Client: A phenylalanine juts from a helix in the middle of this site on a Maf-like protein. What does such a surface want from a 92-residue minibinder?

Target: MKIVICGSVNFPEKMKEVRAGLEELGHSVVLPASIDKDNLNSYEDAQRLKTSEDYIDRIKGERTIAHFNEIKEGDAILVVNPEKKGIPNYIGGATFAEMMFAFYCGKPIFLLNPIPDHEELAFFRDEIKGTKPVVINGDLSLVKHARA

Starting binder: GEEEKEEKRKREAKRIAKELIELFGIKNEKDKKFLNKALEKLIQAKNKKDVETHRKIVREGKKKSRQIMIVAIILYVIVNEILNDDDDDDDH

Predicted structure:
């Protein structure tokens, strides 16, 4: 399958690890464009990118659209939701929007970790559950066609 | 200055949101008009997290269809991401 990875580019090492595991299982994988285009290898690399004026003014928007296009053209998404700021299984606003778009396009949604339970997403929690994601708990072999 | 940067962000948010509306493939002219009006309200909101404007737009979208509600939610989230230069990662 063509799997589109969604999540924070703050975790580039984890995203590259997940890509490698999915590729070993025979999938084609798309990461958020910044990972490769800006050679992100650490949290600090991501922070340097996110604070740049060009990123804020133009690149963020362009890469957001590009990733939505990848989701539309792909077979499924896999959300990489590690702990962030002491919140387990964190899903930020942009990732939430990508899950909603995948649901809109009829794409299967896989979650690397369980659905988060934190107050910042309390009023979106029903929408997240309504996208019917499949929680794989780190088992990449569970990423496969929903009707297979 | 600050006013020039704010206006630049508003233009970028409008551009990106219109591309998103097209990406959803919405053909109904009344629905497109609703979404464009919602976009203008989101961009003109007086504060960064105008929850009441968001809730109203989502409710009105839900009355039309689940799909329009979903698009309205996505527009709100993405417009906020572009208009605010806040990163929720404080690493100091």
């Amino acid at each position: 399958m063509k799997i589109v990875i969604c999540g924070s580019v703050n975790f580039p090492e984890k995203m590259k690890e997940v890509r490698a595991g999915l590729e070993e299982l025979g999938h084609s994988v798309v990461l958020p464009a910044s990972i490769d285009k800006d050679n992100l290898n650490s949290y600090e690399d991501a922070q340097r990118l996110k604070t740049s004026e060009d990123y804020i003014d133009r690149i963020k928007g362009e890469r957001t659209i590009a990733h939505f296009n990848e989701i539309k053209e792909g077979d499924a998404i896999l959300v990489v939701n590690p702990e962030k700021k002491g919140i387990p299984n964190y899903i930020g606003g942009a990732t939430f929007a990508e899950m909603m778009f995948a649901f809109y396009c009829g794409k299967p949604i896989f979650l690397l970790n369980p659905i988060p339970d934190h107050e910042e997403l309390a009023f979106f929690r029903d929408e997240i559950k309504g996208t019917k994601p499949v929680v794989i708990n780190g088992d990449l072999s569970l990423v496969k066609h929903a009707r297979a | 200055g600050e006013e020039e940067k704010e206006e630049k962000r508003k233009r970028e948010a409008k551009r990106i949101a219109k591309e998103l509306i097209e990406l959803f493939g919405i053909k109904n002219e009344k629905d497109k008009k609703f979404l464009n009006k919602a976009l203008e309200k989101l961009i003109q909101a007086k504060n960064k997290k105008d929850v009441e404007t968001h809730r109203k737009i989502v409710r009105e979208g839900k009355k039309k269809s689940r799909q329009i509600m979903i698009v309205a939610i996505i527009l709100y989230v993405i417009v906020n991401e572009i208009l605010n230069d806040d990163d929720d990662d404080d690493d100091h």

Consultant: That is the target's Phe68, part of an aromatic patch with Phe101 and Tyr104. All structures and outcomes here are computed, with binding judged from the modelled interface and never checked by experiment. Substitutions are made in the baseline, the best binder so far, and the partners they touch belong to the target.

Client: Take Q67R, I74L, E81I and D91E. In helix 4, Gln67 touches Tyr104, Ile74 meets Phe68, Ala97, Met100 and Phe101, and Glu81 has a backbone hydrogen bond with Lys60. Asp91, in the tail, has no regular partner.

Consultant: Predicted affinity is far lower. Arg67 keeps Tyr104, and Ile81 and Glu91 lie against Lys60 and Ala94, but Leu74 loses both phenylalanines. Poorer fit there may contribute, though no substitution is isolated.

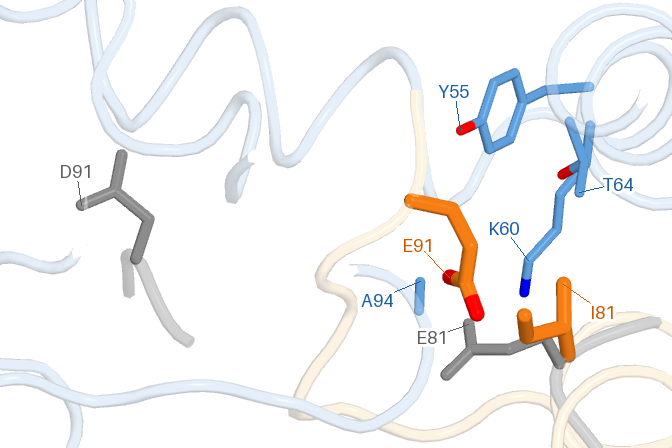
D91E and E81I near target Lys60 and Ala94, with the old binder overlaid on the new pose, old side chains gray, new ones orange and target residues blue. In every panel, a dashed line is a polar contact in that particular model; the text counts only contacts that most of the models share.

Client: What about L23N, F24L, D87T and D88E? In helix 1, Leu23 touches Phe68 and Phe101, and Phe24 touches Phe101 and Tyr104. In the tail, Asp87 grazes Lys50, while Asp88 bonds with Lys84 and Tyr90.

Consultant: This mutant is predicted to bind more weakly. Leu24 keeps its partners and Thr87 engages Lys50, but Asn23 loses both rings and Glu88 lacks the Lys84 salt bridge. Either loss could matter.

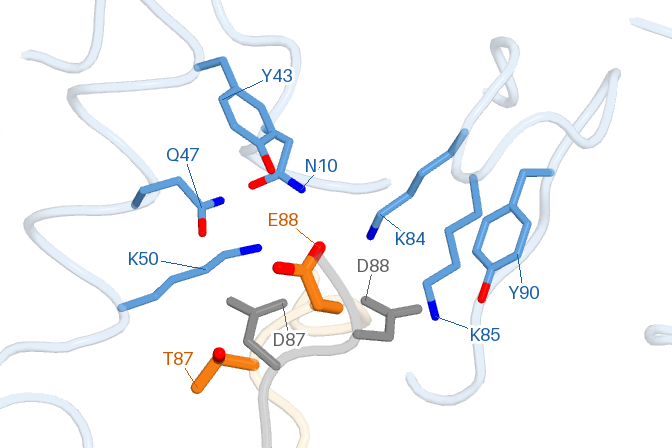
D88E and D87T with target Lys50, Lys84 and Tyr90.

Client: And R15E with L23K? Arg15 only brushes Glu62, while Leu23 supplements its ring contacts with a backbone hydrogen bond to Lys72.

Consultant: Predicted affinity decreases sharply. Glu15 has no lasting contact, and Lys23 abandons the rings and that bond for Ile65 and Asn69. A charged side chain probably covers the aromatic patch poorly.

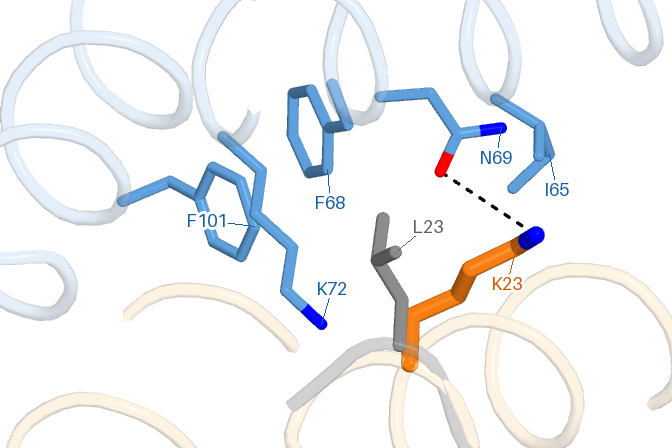
L23K among target Ile65, Phe68, Asn69 and Phe101.

Client: How do K8R and D91S fare? Lys8, in helix 1, forms a salt bridge with Asp57, and Asp91 is unengaged.

Consultant: Predicted affinity is about the same. Ser91 hydrogen-bonds to Gly7, Thr95 and Glu98, while Arg8 scarcely reaches Asp57. Gains and losses may cancel.

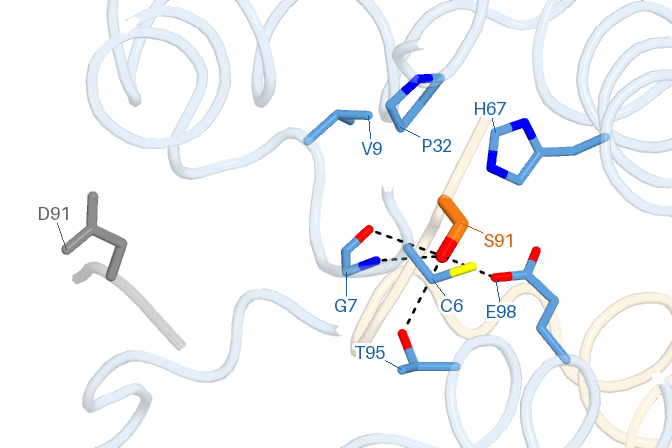
D91S near target Gly7, Thr95 and Glu98, with the old binder overlaid on the new pose.

Client: Suppose K8R comes with D85I instead. Lys8 pairs with Asp57, and Asp85, in the tail, skims Ile56.

Consultant: Again, predicted binding hardly changes. Arg8 bridges to Glu53 and Asp57, and Ile85 rests against Ile56 and Lys60. Salt bridges compete with water, which may limit their value.

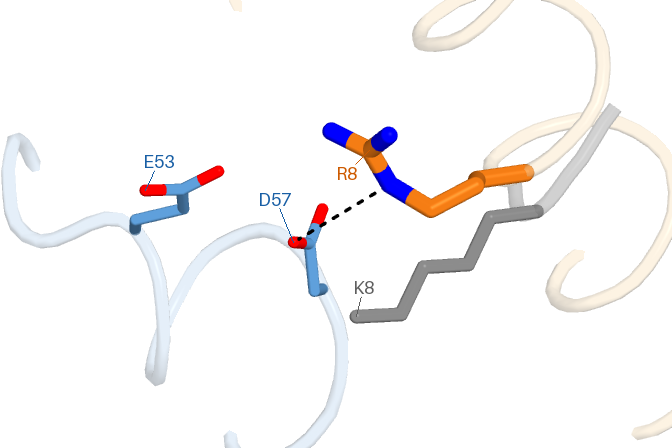
K8R beside target Glu53 and Asp57.

Client: What of I16M, E29P, A38V and E81Q? Ile16 lies against Gly61 and Ile65, and Glu81 bonds with Lys60. Glu29 and Ala38, in helix 2, have no stable target contact.

Consultant: The mutant is predicted to bind about as well as the baseline. Met16 adds Thr64, Gln81 trades Lys60 for Ala94, and Pro29 and Val38 stay off the interface. Methionine seems an adequate hydrophobic stand-in.

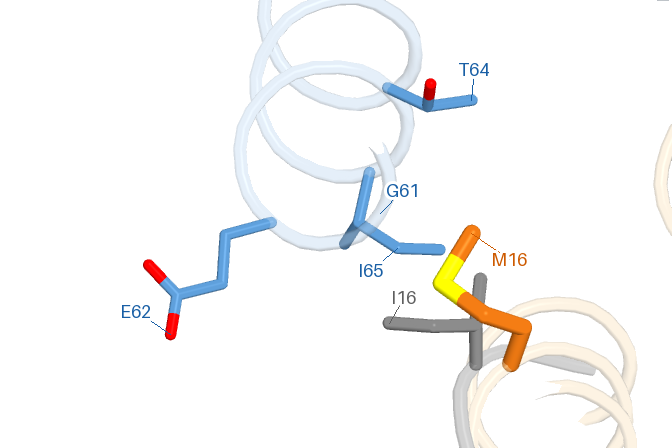
I16M with target Gly61, Thr64 and Ile65.

Client: And V77I with D89I? Val77, in helix 4, touches Gly93, Phe96 and Ala97. Asp89 hydrogen-bonds to Asn10 and pairs with Lys50 and Lys84.

Consultant: Predicted affinity holds steady. Ile77 keeps the same partners, Ile89 moves to Gly93 and Ala94, and binder Asp88 gains a salt bridge with Lys85. These contacts may offset the lost polar ones.

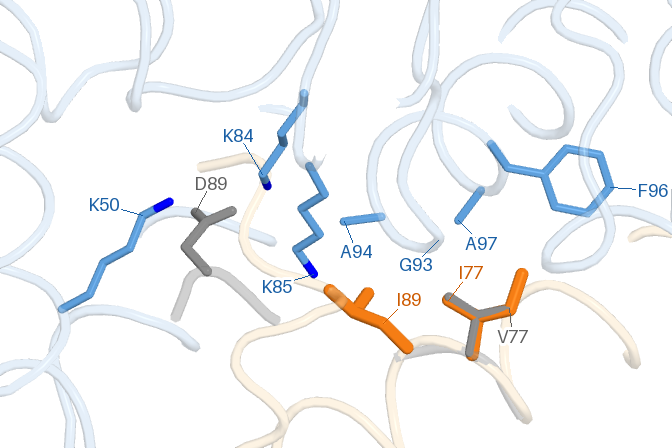
V77I and D89I with target Gly93, Ala94, Phe96 and Ala97.

Client: What happens with I74R and I78V? Both isoleucines touch Phe68 and Ala97, and Ile74 also reaches Met100 and Phe101.

Consultant: The pair is predicted to impair binding. Arg74 hydrogen-bonds to Thr64 but leaves Phe68, Met100 and Phe101, and Val78 loses its hold. A polar bond probably cannot replace that hydrophobic packing.

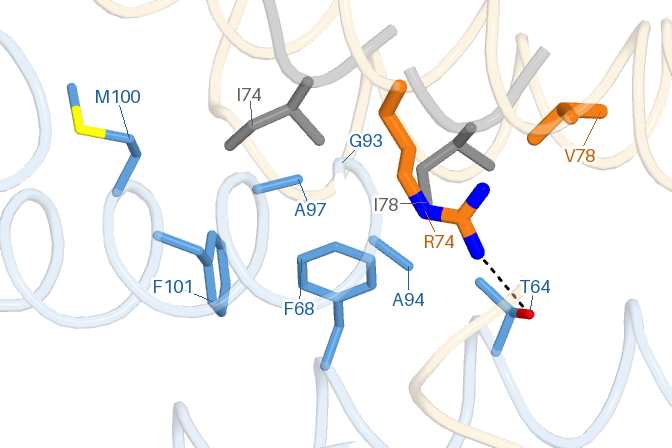
I74R and I78V near target Thr64, Phe68, Ala97 and Phe101.

Client: How about E19K and I74Y? Glu19 leans on Ile65, and Ile74 occupies the patch around Phe68.

Consultant: There is little change in predicted affinity. Lys19 retains Ile65, and Tyr74 bonds to Thr64 while still touching Phe68 and Ala97. Its ring may preserve nonpolar cover that arginine does not.

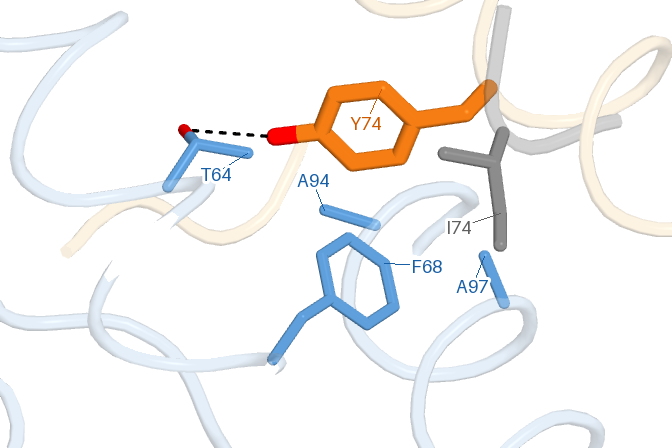
I74Y with target Thr64, Phe68 and Ala97, the old binder overlaid on the new pose.

Client: And I78V with D87V? Ile78 meets Phe68 and Ala97, while Asp87 grazes Gln47 and Lys50.

Consultant: Predicted binding stays level. Val78 keeps Phe68, and Val87 touches Lys50 and Thr51. A shorter side chain at 78 seems tolerable while binder Ile74 remains.

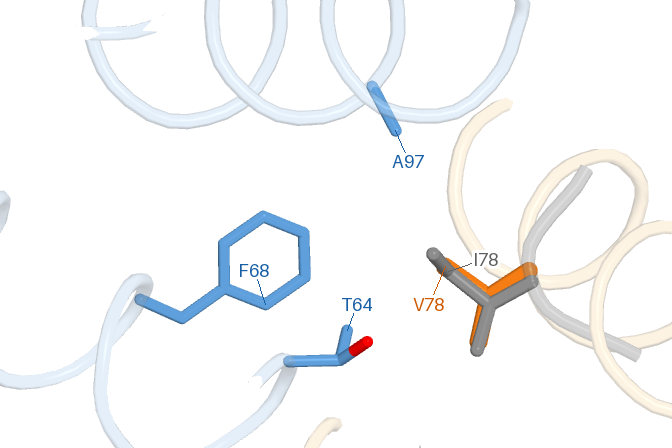
I78V beside target Thr64, Phe68 and Ala97.

Client: Consider K5H, E12K, Q67V and D91L. Lys5 and Asp91 lack regular partners, Glu12 brushes Asp57, and Gln67 touches Tyr104.

Consultant: Predicted affinity is lower. His5 makes only glancing contact, Lys12 bonds to Asp57's backbone, Val67 keeps Tyr104, and Leu91 meets Thr64 and Ala94. Binder Ile70, Val77 and Ile78 lose Phe103, Phe96 and Ala97 respectively, suggesting helix 4 sits less snugly.

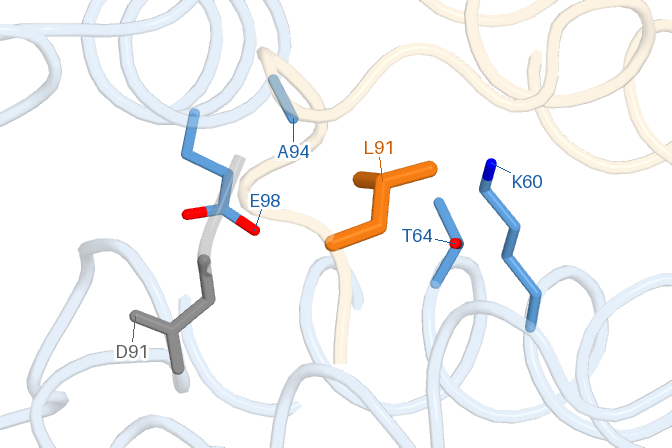
D91L near target Thr64 and Ala94, with the old binder overlaid on the new pose.

Client: What about L23Q and I74N? Both original residues touch Phe68 and Phe101.

Consultant: This mutant is predicted to bind much more weakly. Gln23 keeps only Phe101, and Asn74 only Ala97. Neither amide reaches Phe68, so lost hydrophobic burial is a likely cause.

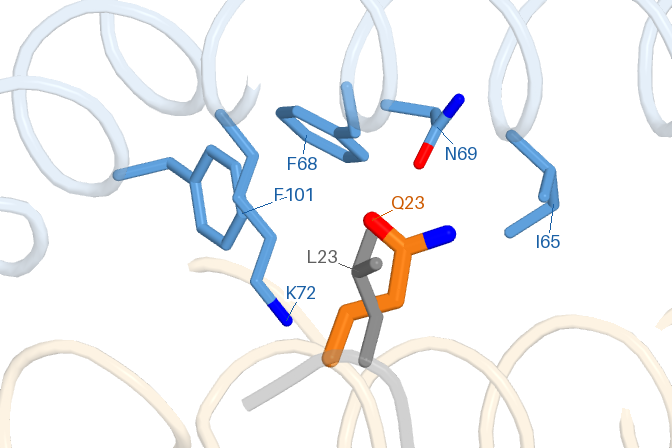
L23Q with target Phe68, Lys72 and Phe101.

Client: And E12Q, E19W, F24L and D87F? Glu12 skims Asp57, Glu19 touches Ile65, Phe24 meets Phe101 and Tyr104, and Asp87 grazes Lys50.

Consultant: Predicted affinity decreases. Gln12 bonds to the target backbone, Trp19 adds Phe68 and Asn69, Leu24 keeps its partners, and Phe87 finds none. Binder Leu23 and Ile74 both lose Phe68, perhaps displaced by the bulky tryptophan.

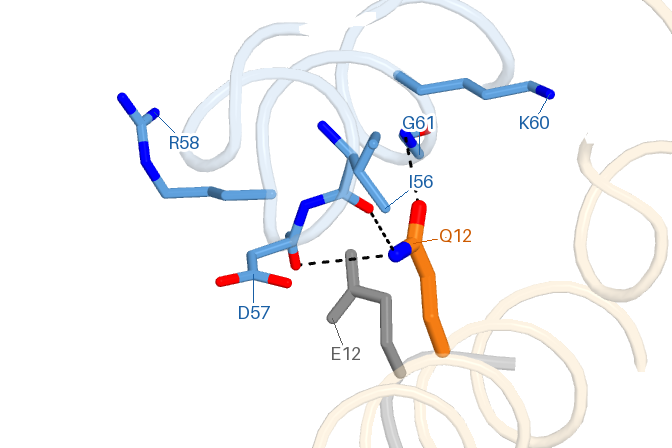
E12Q beside target Ile56, Asp57 and Gly61.

Client: How do R9E, F24L, I74T and D89E fare? Arg9 brushes Ile56, Phe24 and Ile74 cover the aromatic patch, and Asp89 pairs with Lys50 and Lys84.

Consultant: Together they are predicted to impair binding. Glu9 is unengaged, Leu24 loses Tyr104, Thr74 scarcely reaches Phe68, and Glu89 forms neither salt bridge. The smaller side chains may underfill the patch, though the tail could also contribute.

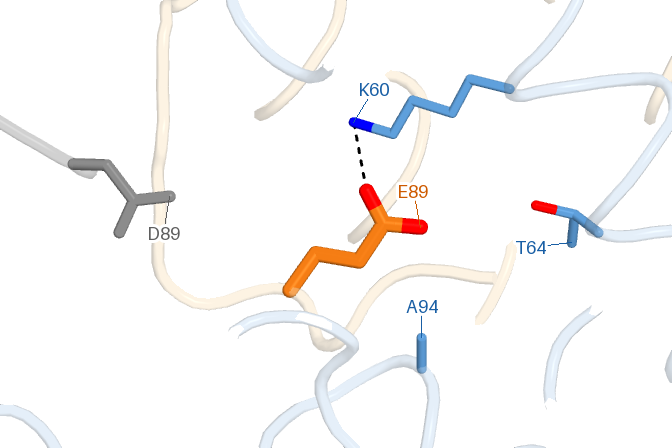
D89E with target Lys60, Thr64 and Ala94, the old binder overlaid on the new pose.

Client: What of F24M and Q67A? Both original residues touch Tyr104, and Phe24 also meets Phe101.

Consultant: Predicted affinity is higher, and this mutant becomes the baseline. Met24 keeps both rings and the backbone hydrogen bond to Tyr104. Ala67 largely withdraws from that tyrosine while binder Val71 meets it. Flexible methionine and small alanine may ease the fit, but the Val71 contact also appears in unimproved mutants, so contacts alone don't explain the gain.

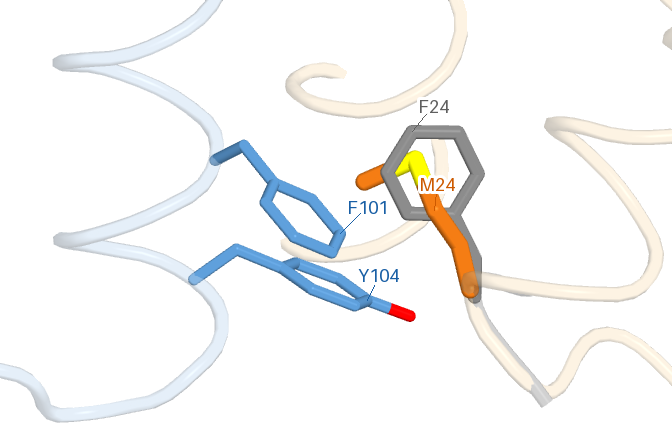
F24M beside target Phe101 and Tyr104.

Client: And R66Q, I82F, D87N and D91S? In this baseline, Arg66 grazes Phe103, Ile82 is unengaged, and Asp87 pairs with Lys85. Asp91 bonds to Gly7 through the backbone and lies against Glu98.

Consultant: The mutant is predicted to bind more tightly, so all four carry forward. Gln66 and Asn87 make only light contact, Phe82 settles against Lys60 and Gly61, and Ser91 touches Gly7. The added ring and relief of charge repulsion with Glu98 may both help. D91S brings no gain in the earlier mutant, whose baseline shows no such repulsion.

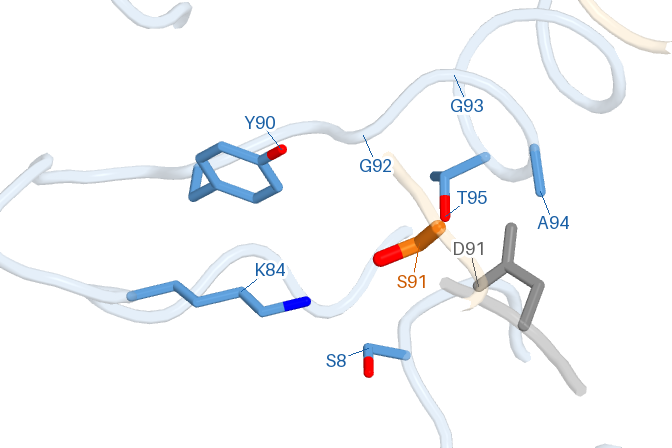
D91S with target Ser8, Tyr90 and Thr95, the old binder overlaid on the new pose.

Client: What about H54G and H92N? His54, in helix 3, touches Phe123, and His92, at the tail's tip, brushes Ala94.

Consultant: Predicted affinity increases, and both are kept. Gly54 loses its contact, but Asn92 forms backbone hydrogen bonds with Ser34, bonds to Tyr55 and Thr64, and rests against Arg63. Its amide can donate and accept hydrogen bonds and may anchor the tail, although neither substitution is tested alone.

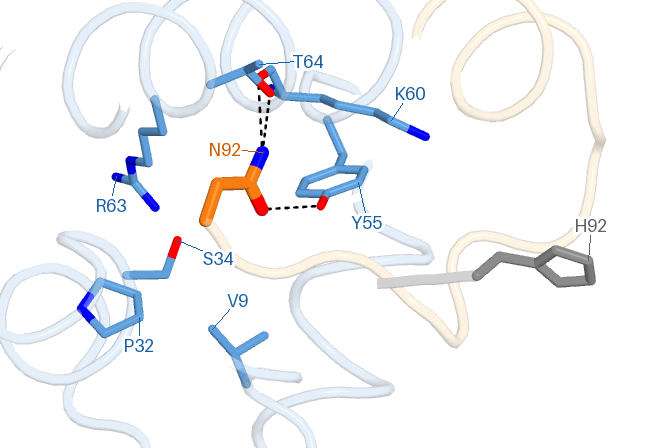
H92N near target Ser34, Tyr55, Arg63 and Thr64, with the old binder overlaid on the new pose.

Client: Which design is best overall?

Consultant: That one, carrying F24M, H54G, R66Q, Q67A, I82F, D87N, D91S and H92N. Its predicted affinity is far higher than the starting binder's, and its interface is modelled with confidence.

Final binder: GEEEKEEKRKREAKRIAKELIELMGIKNEKDKKFLNKALEKLIQAKNKKDVETGRKIVREGKKKSQAIMIVAIILYVIVNEFLNDDNDDDSN

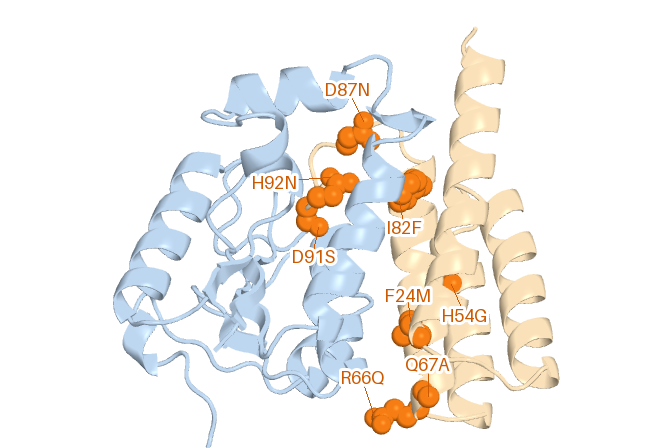
The whole final complex, with the target pale blue, the binder pale orange and side chains that differ from the start as orange spheres.

Client: So what does this target want?

Consultant: The predictions favor hydrophobic cover over target Phe68, Phe101, Tyr104 and their neighbors. Binder Ile16, Leu20, Leu23 and Met24 supply it from helix 1, and Ile70, Val71, Ile73, Ile74, Val77 and Ile78 from helix 4. Position 74 seems to need enough nonpolar bulk to reach Phe68, as isoleucine and tyrosine have.

They also favor a small residue at binder position 67, an aromatic at 82 and a polar tail, although those gains come in groups. In that tail, Asp88, Asp89 and Asp90 pair with target lysines, while neutral Ser91 and Asn92 form hydrogen bonds.

They argue against polar or charged residues at binder position 23, leucine at 24, and leucine, arginine, asparagine or threonine at 74, each seen only alongside other substitutions. An acid beside target Glu98 is probably best avoided too, as is any new contact that comes at the expense of the aromatic patch.